The target is an RNA-binding S4 domain-containing protein from Sphingomonadales.

Target sequence: MRLDRFLWFARLVKTRSAAQALAEGGLLRIDGRRIERAHCPVRPGVVVAFPRHGRVLVLRVLALPRRRGPPAEAAESYQLLEPAPPVPVDGAGQPA

Starting nanobody, numbered sequentially: EVQLLESGGGEVQPGGSLRLSCAASGFTFSSSIMSWYRQAPGKQREWVSTILSSGRTVYAESVKGRFTISRDNAKNTLYLQMSSLRAEDTAVYYCAKIEQVGVEPDPTEPGKIYWGQGTLVTVKP

Computed backbone of the complex, before any changes:
């Protein structure tokens, strides 16, 4: 599925032109690789990272939507990922 | 309180099969997005598979065609049927509950992931 169409259908952008601009702007990564083309293919399982409203969103593609559906349907197309792994140690720092 | 308890791990020969289970409680299981992850020694935790609330399933390329995720909403149990196992599949397998958040109409923070304790799968060389 085309990257710009995925961004639009999954409701990750508010307009179709924003989808194209985001995909072509050089700030979007798929599996860590910088993307510069709006028509780059997207498949389930890839990790997409891009800036939005002063933050970097990181998400895994779970499904390729067939339309720009209601927000609840669109939200099932991806999993928002945590920005950093949790620190496993509780309390005063490193174990001895 | 979200609780996830994995079971069914063990030792198996290459080409063998195992079925992992994850007993879930403390949340509405039938409406939740559930996943399996795994972590081999010295490596980062790796996504394996997800089942959506609709029943749709998604797999990492490395396990596609060999692993099957499923759920039993009446028993609040998530499953991972593993077949054609390889040495590379050796890992601690984690059940995960995904707190889904959308970005529409405004950006949202990433949702929390709730982890089980893990079950060890060892595929002998």
């Amino acid at each position: 599925m085309r990257l710009d169409r995925f961004l639009w259908f999954a409701r990750l952008v508010k307009t179709r032109s924003a989808a194209q601009a985001l995909a072509e702007g050089g700030l979007l990564r798929i599996d860590g690789r910088r993307i510069e083309r709006a028509h780059c293919p997207v498949r389930p399982g890839v990790v997409v990272a891009f800036p939005r409203h002063g933050r970097v969103l990181v998400l895994r593609v779970l499904a390729l939507p067939r339309r720009r559906g209601p927000p609840a349907e669109a939200a099932e197309s991806y999993q928002l990922l945590e920005p950093a792994p949790p620190v496993p140690v509780d309390g005063a720092g490193q174990p001895a | 309180e979200v609780q996830l308890l994995e079971s069914g791990g063990g030792e198996v020969q290459p080409g063998g099969s195992l079925r992992l289970s994850c007993a879930a409680s403390g949340f509405t299981f039938s409406s939740s997005i559930m996943s399996w992850y795994r972590q081999a020694p010295g490596k980062q935790r790796e996504w394996v598979s997800t089942i959506l609330s609709s029943g749709r399933t998604v797999y990492a390329e490395s396990v596609k065609g060999r692993f099957t995720i499923s759920r039993d909403n009446a028993k609040n149990t998530l499953y991972l049927q593993m077949s054609s196992l390889r040495a590379e599949d050796t890992a601690v397998y984690y059940c995960a509950k995904i707190e889904q958040v959308g970005v529409e109409p405004d950006p949202t923070e990433p949702g929390k992931i709730y982890w089980g304790q893990g079950t060890l799968v060892t595929v002998k060389p």

Every structure and binding outcome here comes from computation, not from experiment.

The first mutant, Thr50Ser/Glu109Gln, alters the binder's CDR2 and CDR3. The starting nanobody cannot be placed reliably on the target, so we cannot say what the old residues touch. The pair is predicted to boost binding and becomes the running best. A defined pose emerges, with Ser50 grazing target Leu62 and Gln109 grazing target Leu80. Such light contacts explain little, and neither change can be credited alone.

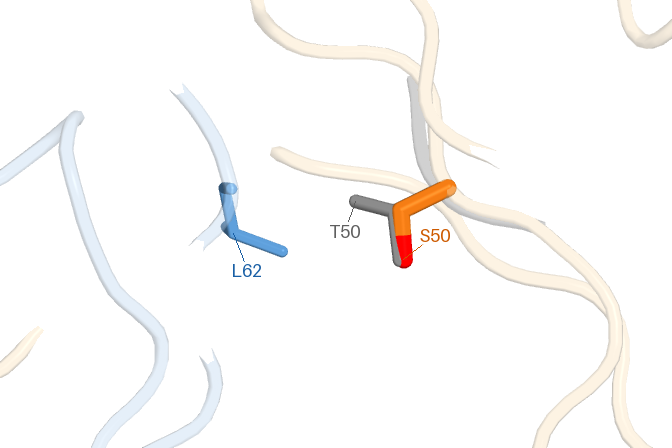
Thr50Ser beside target Leu62, with the old side chain in gray, the new one in orange and the target in blue. Dashes in these pictures mark polar contacts in a single prediction; the text counts only contacts that most of the models share.

Pro107Leu replaces a CDR3 proline that rests against target Arg55 and Leu57. Predicted binding is much weaker, and the model no longer settles on a pose. Leucine is still hydrophobic, so the loss probably reflects the ring's compact shape or its restraint on the backbone.

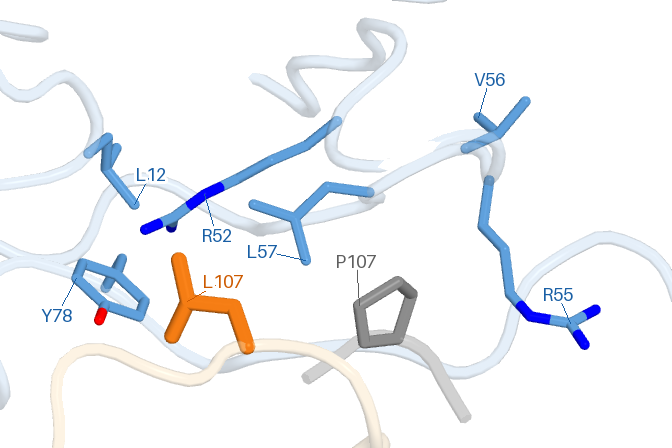
Pro107Leu laid onto the earlier pose, near target Arg52, Arg55 and Leu57.

In the same loop, Pro105Gly removes a ring that lies against target Arg52 and Leu57. This change is predicted to diminish binding. Gly105 makes no consistent contact and the binder shifts, its Gln100 gaining a hydrogen bond to the backbone of target Tyr78 while its Val101 leaves target Leu80. Lost packing and a looser loop likely outweigh the new bond.

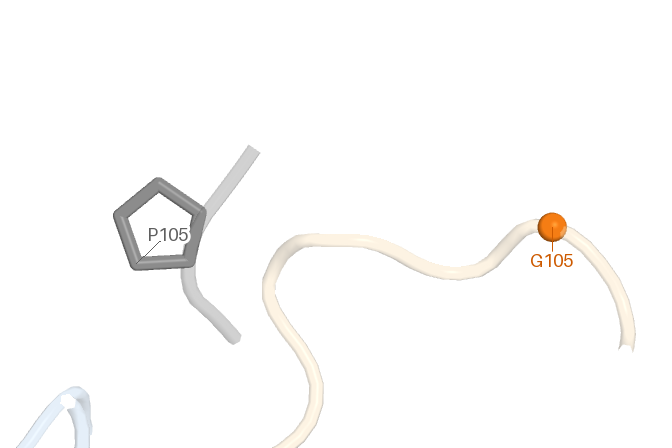
Pro105Gly, with the old binder laid onto the new pose and no target residue near enough to draw.

Leu52Met puts a flexible, unbranched chain in CDR2, where the leucine meets target Leu62. By the model, this mutant is far less likely to bind. It has no dependable pose to inspect, but the result suggests that hydrophobicity is not enough here and that leucine's shape matters.

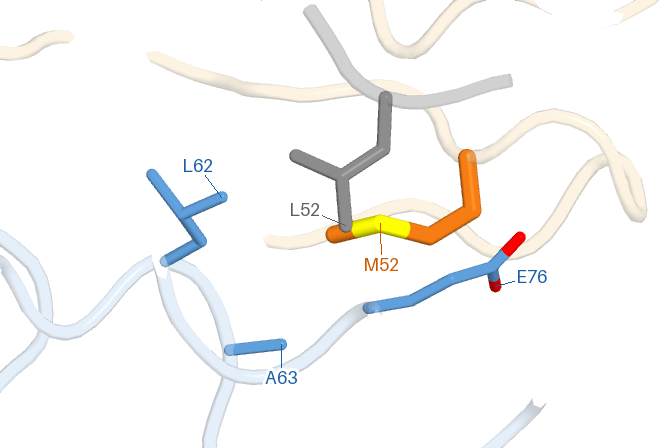
Leu52Met with target Leu62, Ala63 and Glu76.

Next door, Ser53Tyr replaces a serine that hydrogen bonds to target Glu76. The change is predicted to be very harmful, leaving the binder's placement uncertain. Tyrosine keeps a hydroxyl but carries it at the far end of a bulky ring, probably too far out to make the same bond.

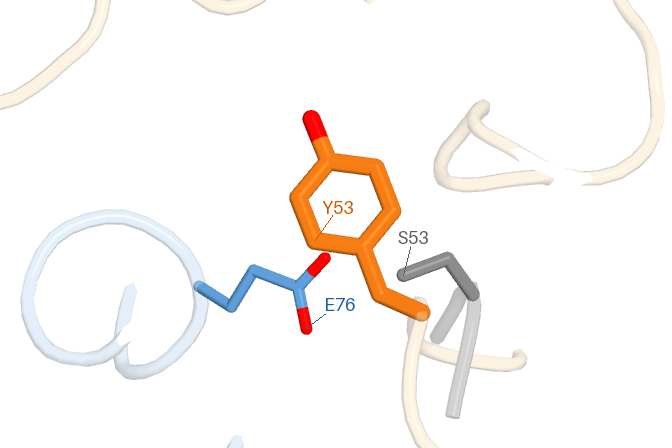
Ser53Tyr superimposed on the earlier pose, beside target Glu76.

Ile98Thr changes a residue at the base of CDR3 that leans on target Gln79. Predicted binding is weaker, and no clear arrangement of the complex emerges. Threonine preserves the branching but is smaller and more polar, so the missing nonpolar bulk is a plausible cause.

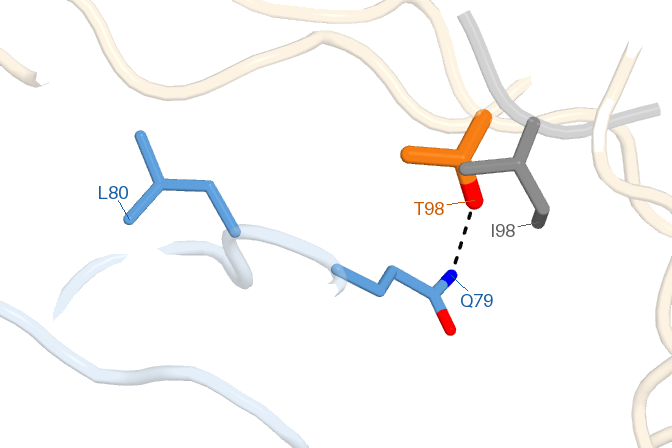
Ile98Thr near target Gln79 and Leu80.

Gln100Lys adds a positive charge in CDR3, where the glutamine only brushes target Glu76. The swap is predicted to be harmless but no real help, so the running best keeps glutamine. Lys100 lies against Glu76 and forms a salt bridge with it. Surface charge pairs often return little more than it costs to strip away their water, which may be the case here.

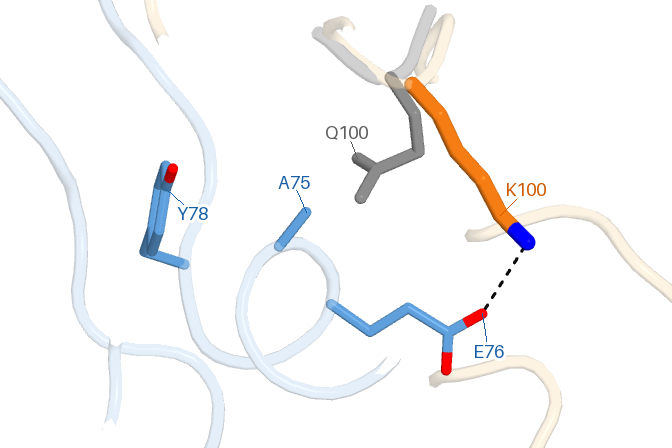
Gln100Lys with target Ala75, Glu76 and Tyr78.

Pro107Ala puts a small side chain in place of the proline that contacts target Arg55 and Leu57. This is predicted to diminish binding sharply, and the pose becomes unreliable. With both alanine and leucine faring badly, size alone is an unlikely explanation. The proline ring probably shapes the loop as well as supplying the contact.

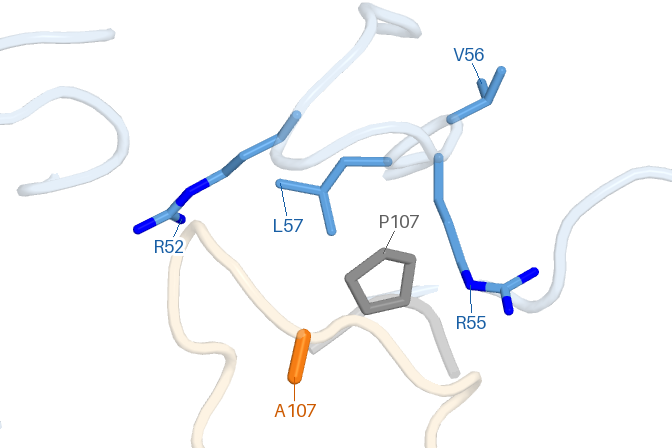
Pro107Ala laid onto the earlier pose, with target Arg52, Arg55, Val56 and Leu57.

In CDR1, Ile33Thr replaces an isoleucine that sits against target Leu62. The model finds this mutant less likely to bind and cannot place it with certainty. A shorter, polar side chain presumably makes a poorer partner for the target's leucine.

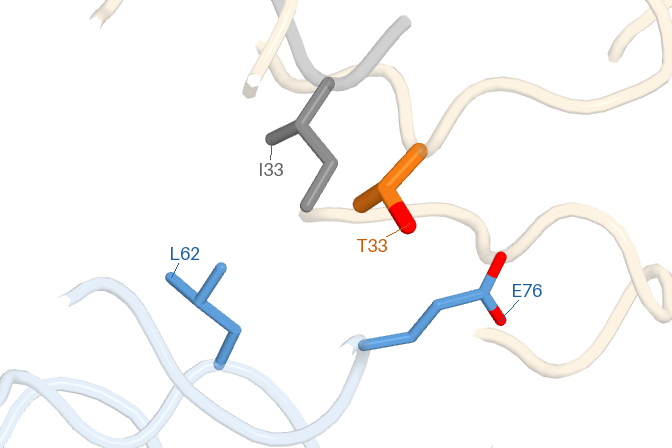
Ile33Thr near target Leu62 and Glu76.

Leu52Arg trades the CDR2 leucine that touches target Leu62 for a long, charged residue. Predicted binding is far weaker, with no well-defined complex. A charge beside a hydrophobic surface may be costly, but neutral methionine also fares badly, so the simpler inference is that leucine's shape suits this spot or supports its loop.

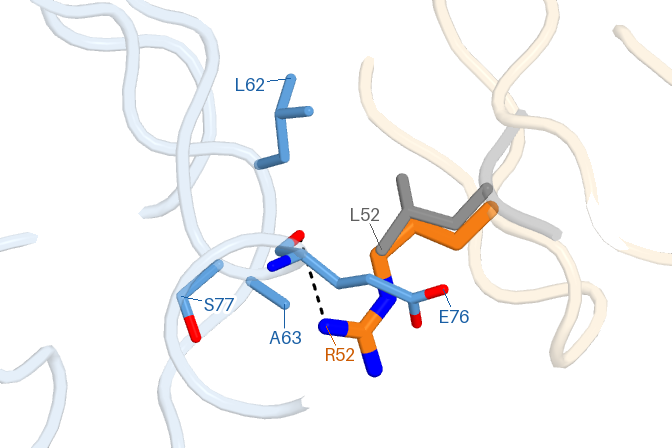
Leu52Arg with target Leu62, Ala63, Glu76 and Ser77.

Ser54Leu enlarges a CDR2 serine that has no persistent contact with the target. The change is predicted to be strongly harmful, and the model loses its defined pose. The contacts do not explain this. Perhaps the loop's turn needs a small or polar residue.

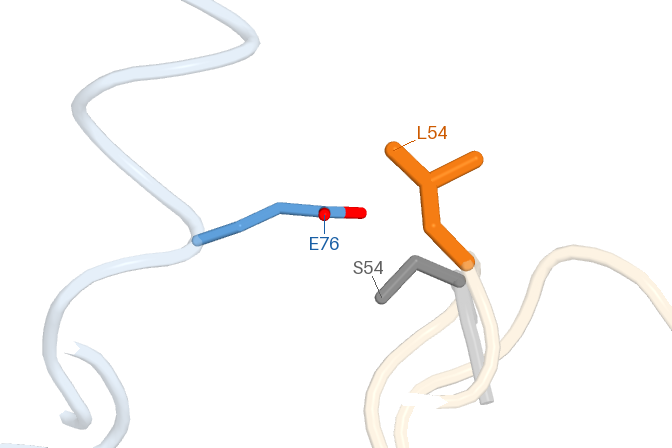
Ser54Leu shown with target Glu76.

Gln100Phe installs an aromatic ring where the binder's glutamine lightly touches target Glu76. This mutant is much less likely to bind, by the model, and yields no trustworthy pose. Since lysine is tolerated, the position seems to accept a flexible chain with a polar tip more readily than a rigid, nonpolar ring.

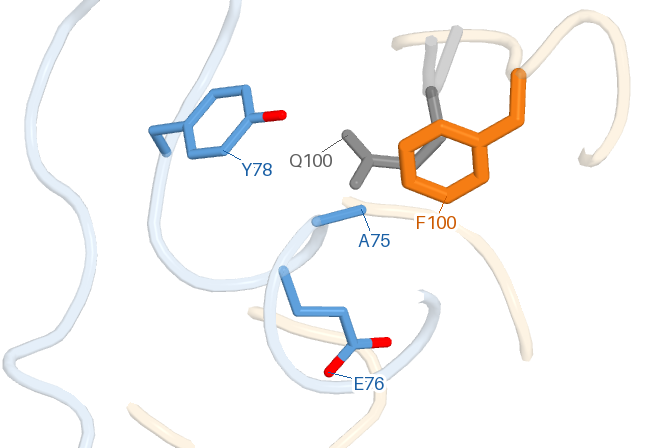
Gln100Phe superimposed on the earlier pose, near target Ala75, Glu76 and Tyr78.

Near the end of CDR3, Ile113Asp replaces an isoleucine in marginal contact with target Gln79. It is predicted to diminish binding, and the binder's position becomes unclear. So faint a contact hardly accounts for the loss, and the isoleucine may instead help hold CDR3 in shape.

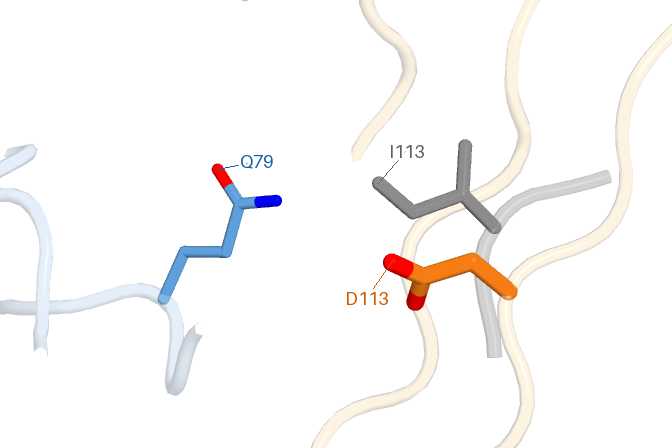
Ile113Asp beside target Gln79.

Ile113Leu exchanges that same isoleucine, at the edge of target Gln79, for its isomer. Predicted binding is weaker here too. Leu113 still skims Gln79, but binder Val101 and Pro110 both lose their packing against target Leu80, while binder Pro105 picks up target Leu12. Neither leucine nor aspartate branches at the beta carbon, so that feature of isoleucine may help set the loop's course.

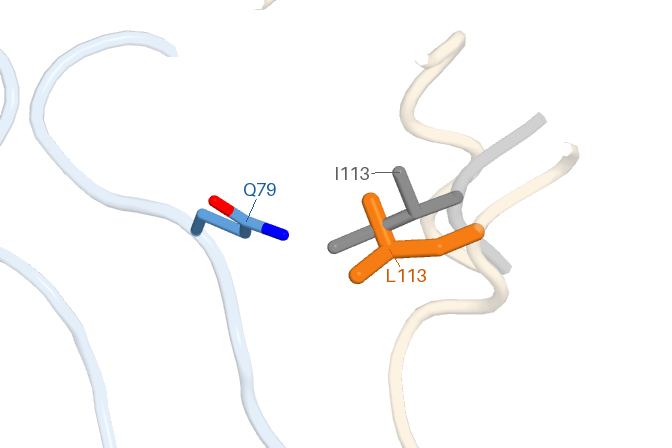
Ile113Leu beside target Gln79.

Val58Thr swaps a methyl for a hydroxyl on a CDR2 residue nestled against target Pro44 and Leu62. The change is predicted to be helpful and joins Thr50Ser/Glu109Gln in the running best. Thr58 keeps both contacts, adds target Ala63 and hydrogen bonds to the backbone of Leu62. Around it, binder Ile33 meets target Glu76, binder Trp47 meets target Pro44, and binder Arg56 hydrogen bonds to the backbone of target Leu64. Threonine likely works by keeping valine's shape while offering the target backbone a polar partner. Binder Leu52 meanwhile loses its packing on Leu62, so its earlier sensitivity may involve more than that contact.

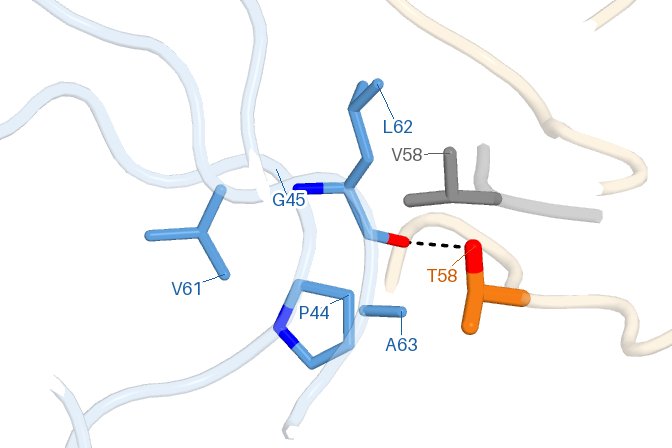
Val58Thr among target Pro44, Gly45, Val61, Leu62 and Ala63.

Gly111Ser adds a small side chain in CDR3, where the glycine only just reaches target Gln79 and Leu80. Predicted binding is stronger, and the change is carried into the running best. Ser111 presses against Gln79 and hydrogen bonds to the backbone of Leu80 through both its own backbone and its hydroxyl. Binder Pro105 gains target Leu12, while binder Glu61 and Pro110 lose their packing on target Arg43 and Leu80, respectively. Serine probably steadies the loop and fastens it to the target strand.

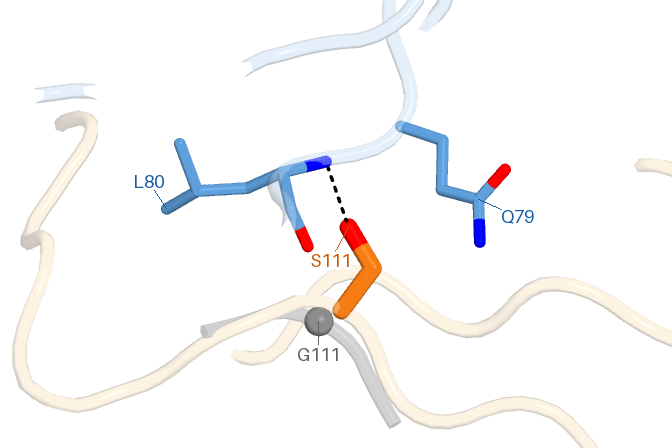
Gly111Ser with target Gln79 and Leu80.

The best design overall is Thr50Ser/Val58Thr/Glu109Gln/Gly111Ser. Its interface is modelled with confidence, and its predicted binding is far stronger than that of the starting nanobody.

Final sequence: EVQLLESGGGEVQPGGSLRLSCAASGFTFSSSIMSWYRQAPGKQREWVSSILSSGRTTYAESVKGRFTISRDNAKNTLYLQMSSLRAEDTAVYYCAKIEQVGVEPDPTQPSKIYWGQGTLVTVKP

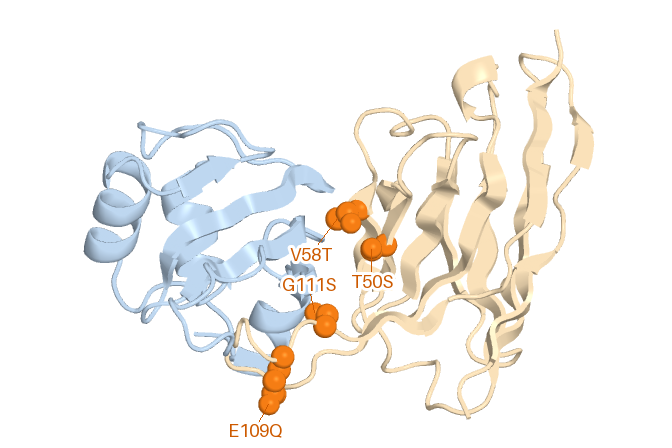
The whole final complex, with the target in pale blue, the binder in pale orange and the side chains that differ from the start as orange spheres.

The predictions favor a binder that covers the target's hydrophobic patch around Pro44 and Leu62, here with Trp47, Thr58 and Ile98, and that offers small hydroxyl side chains to the target backbone. Binder Thr58 does this at target Leu62, and binder Ser111 at target Leu80. They also favor prolines at binder positions 105 and 107, against target Arg52, Arg55 and Leu57, and a serine at position 53 to hydrogen bond with target Glu76. Binder position 100 suits a flexible, polar chain, and its glutamine ends up bonded to the backbone of target Ala75 and Tyr78. The final model also has a hydrogen bond from binder Tyr37 to target Gln79 and a salt bridge from binder Glu104 to target Arg52, though neither these residues nor Trp47 are tested by mutation. Binder Ser50 and Gln109 are supported only as a pair.

Within the binder, the predictions argue against replacing Pro105 or Pro107, adding bulk at Ser53 or Ser54, putting an aromatic ring at position 100, or trading Ile33 or Ile98 for a smaller polar residue. They favor keeping Leu52 and Ile113, where even similar hydrophobic side chains weaken predicted binding.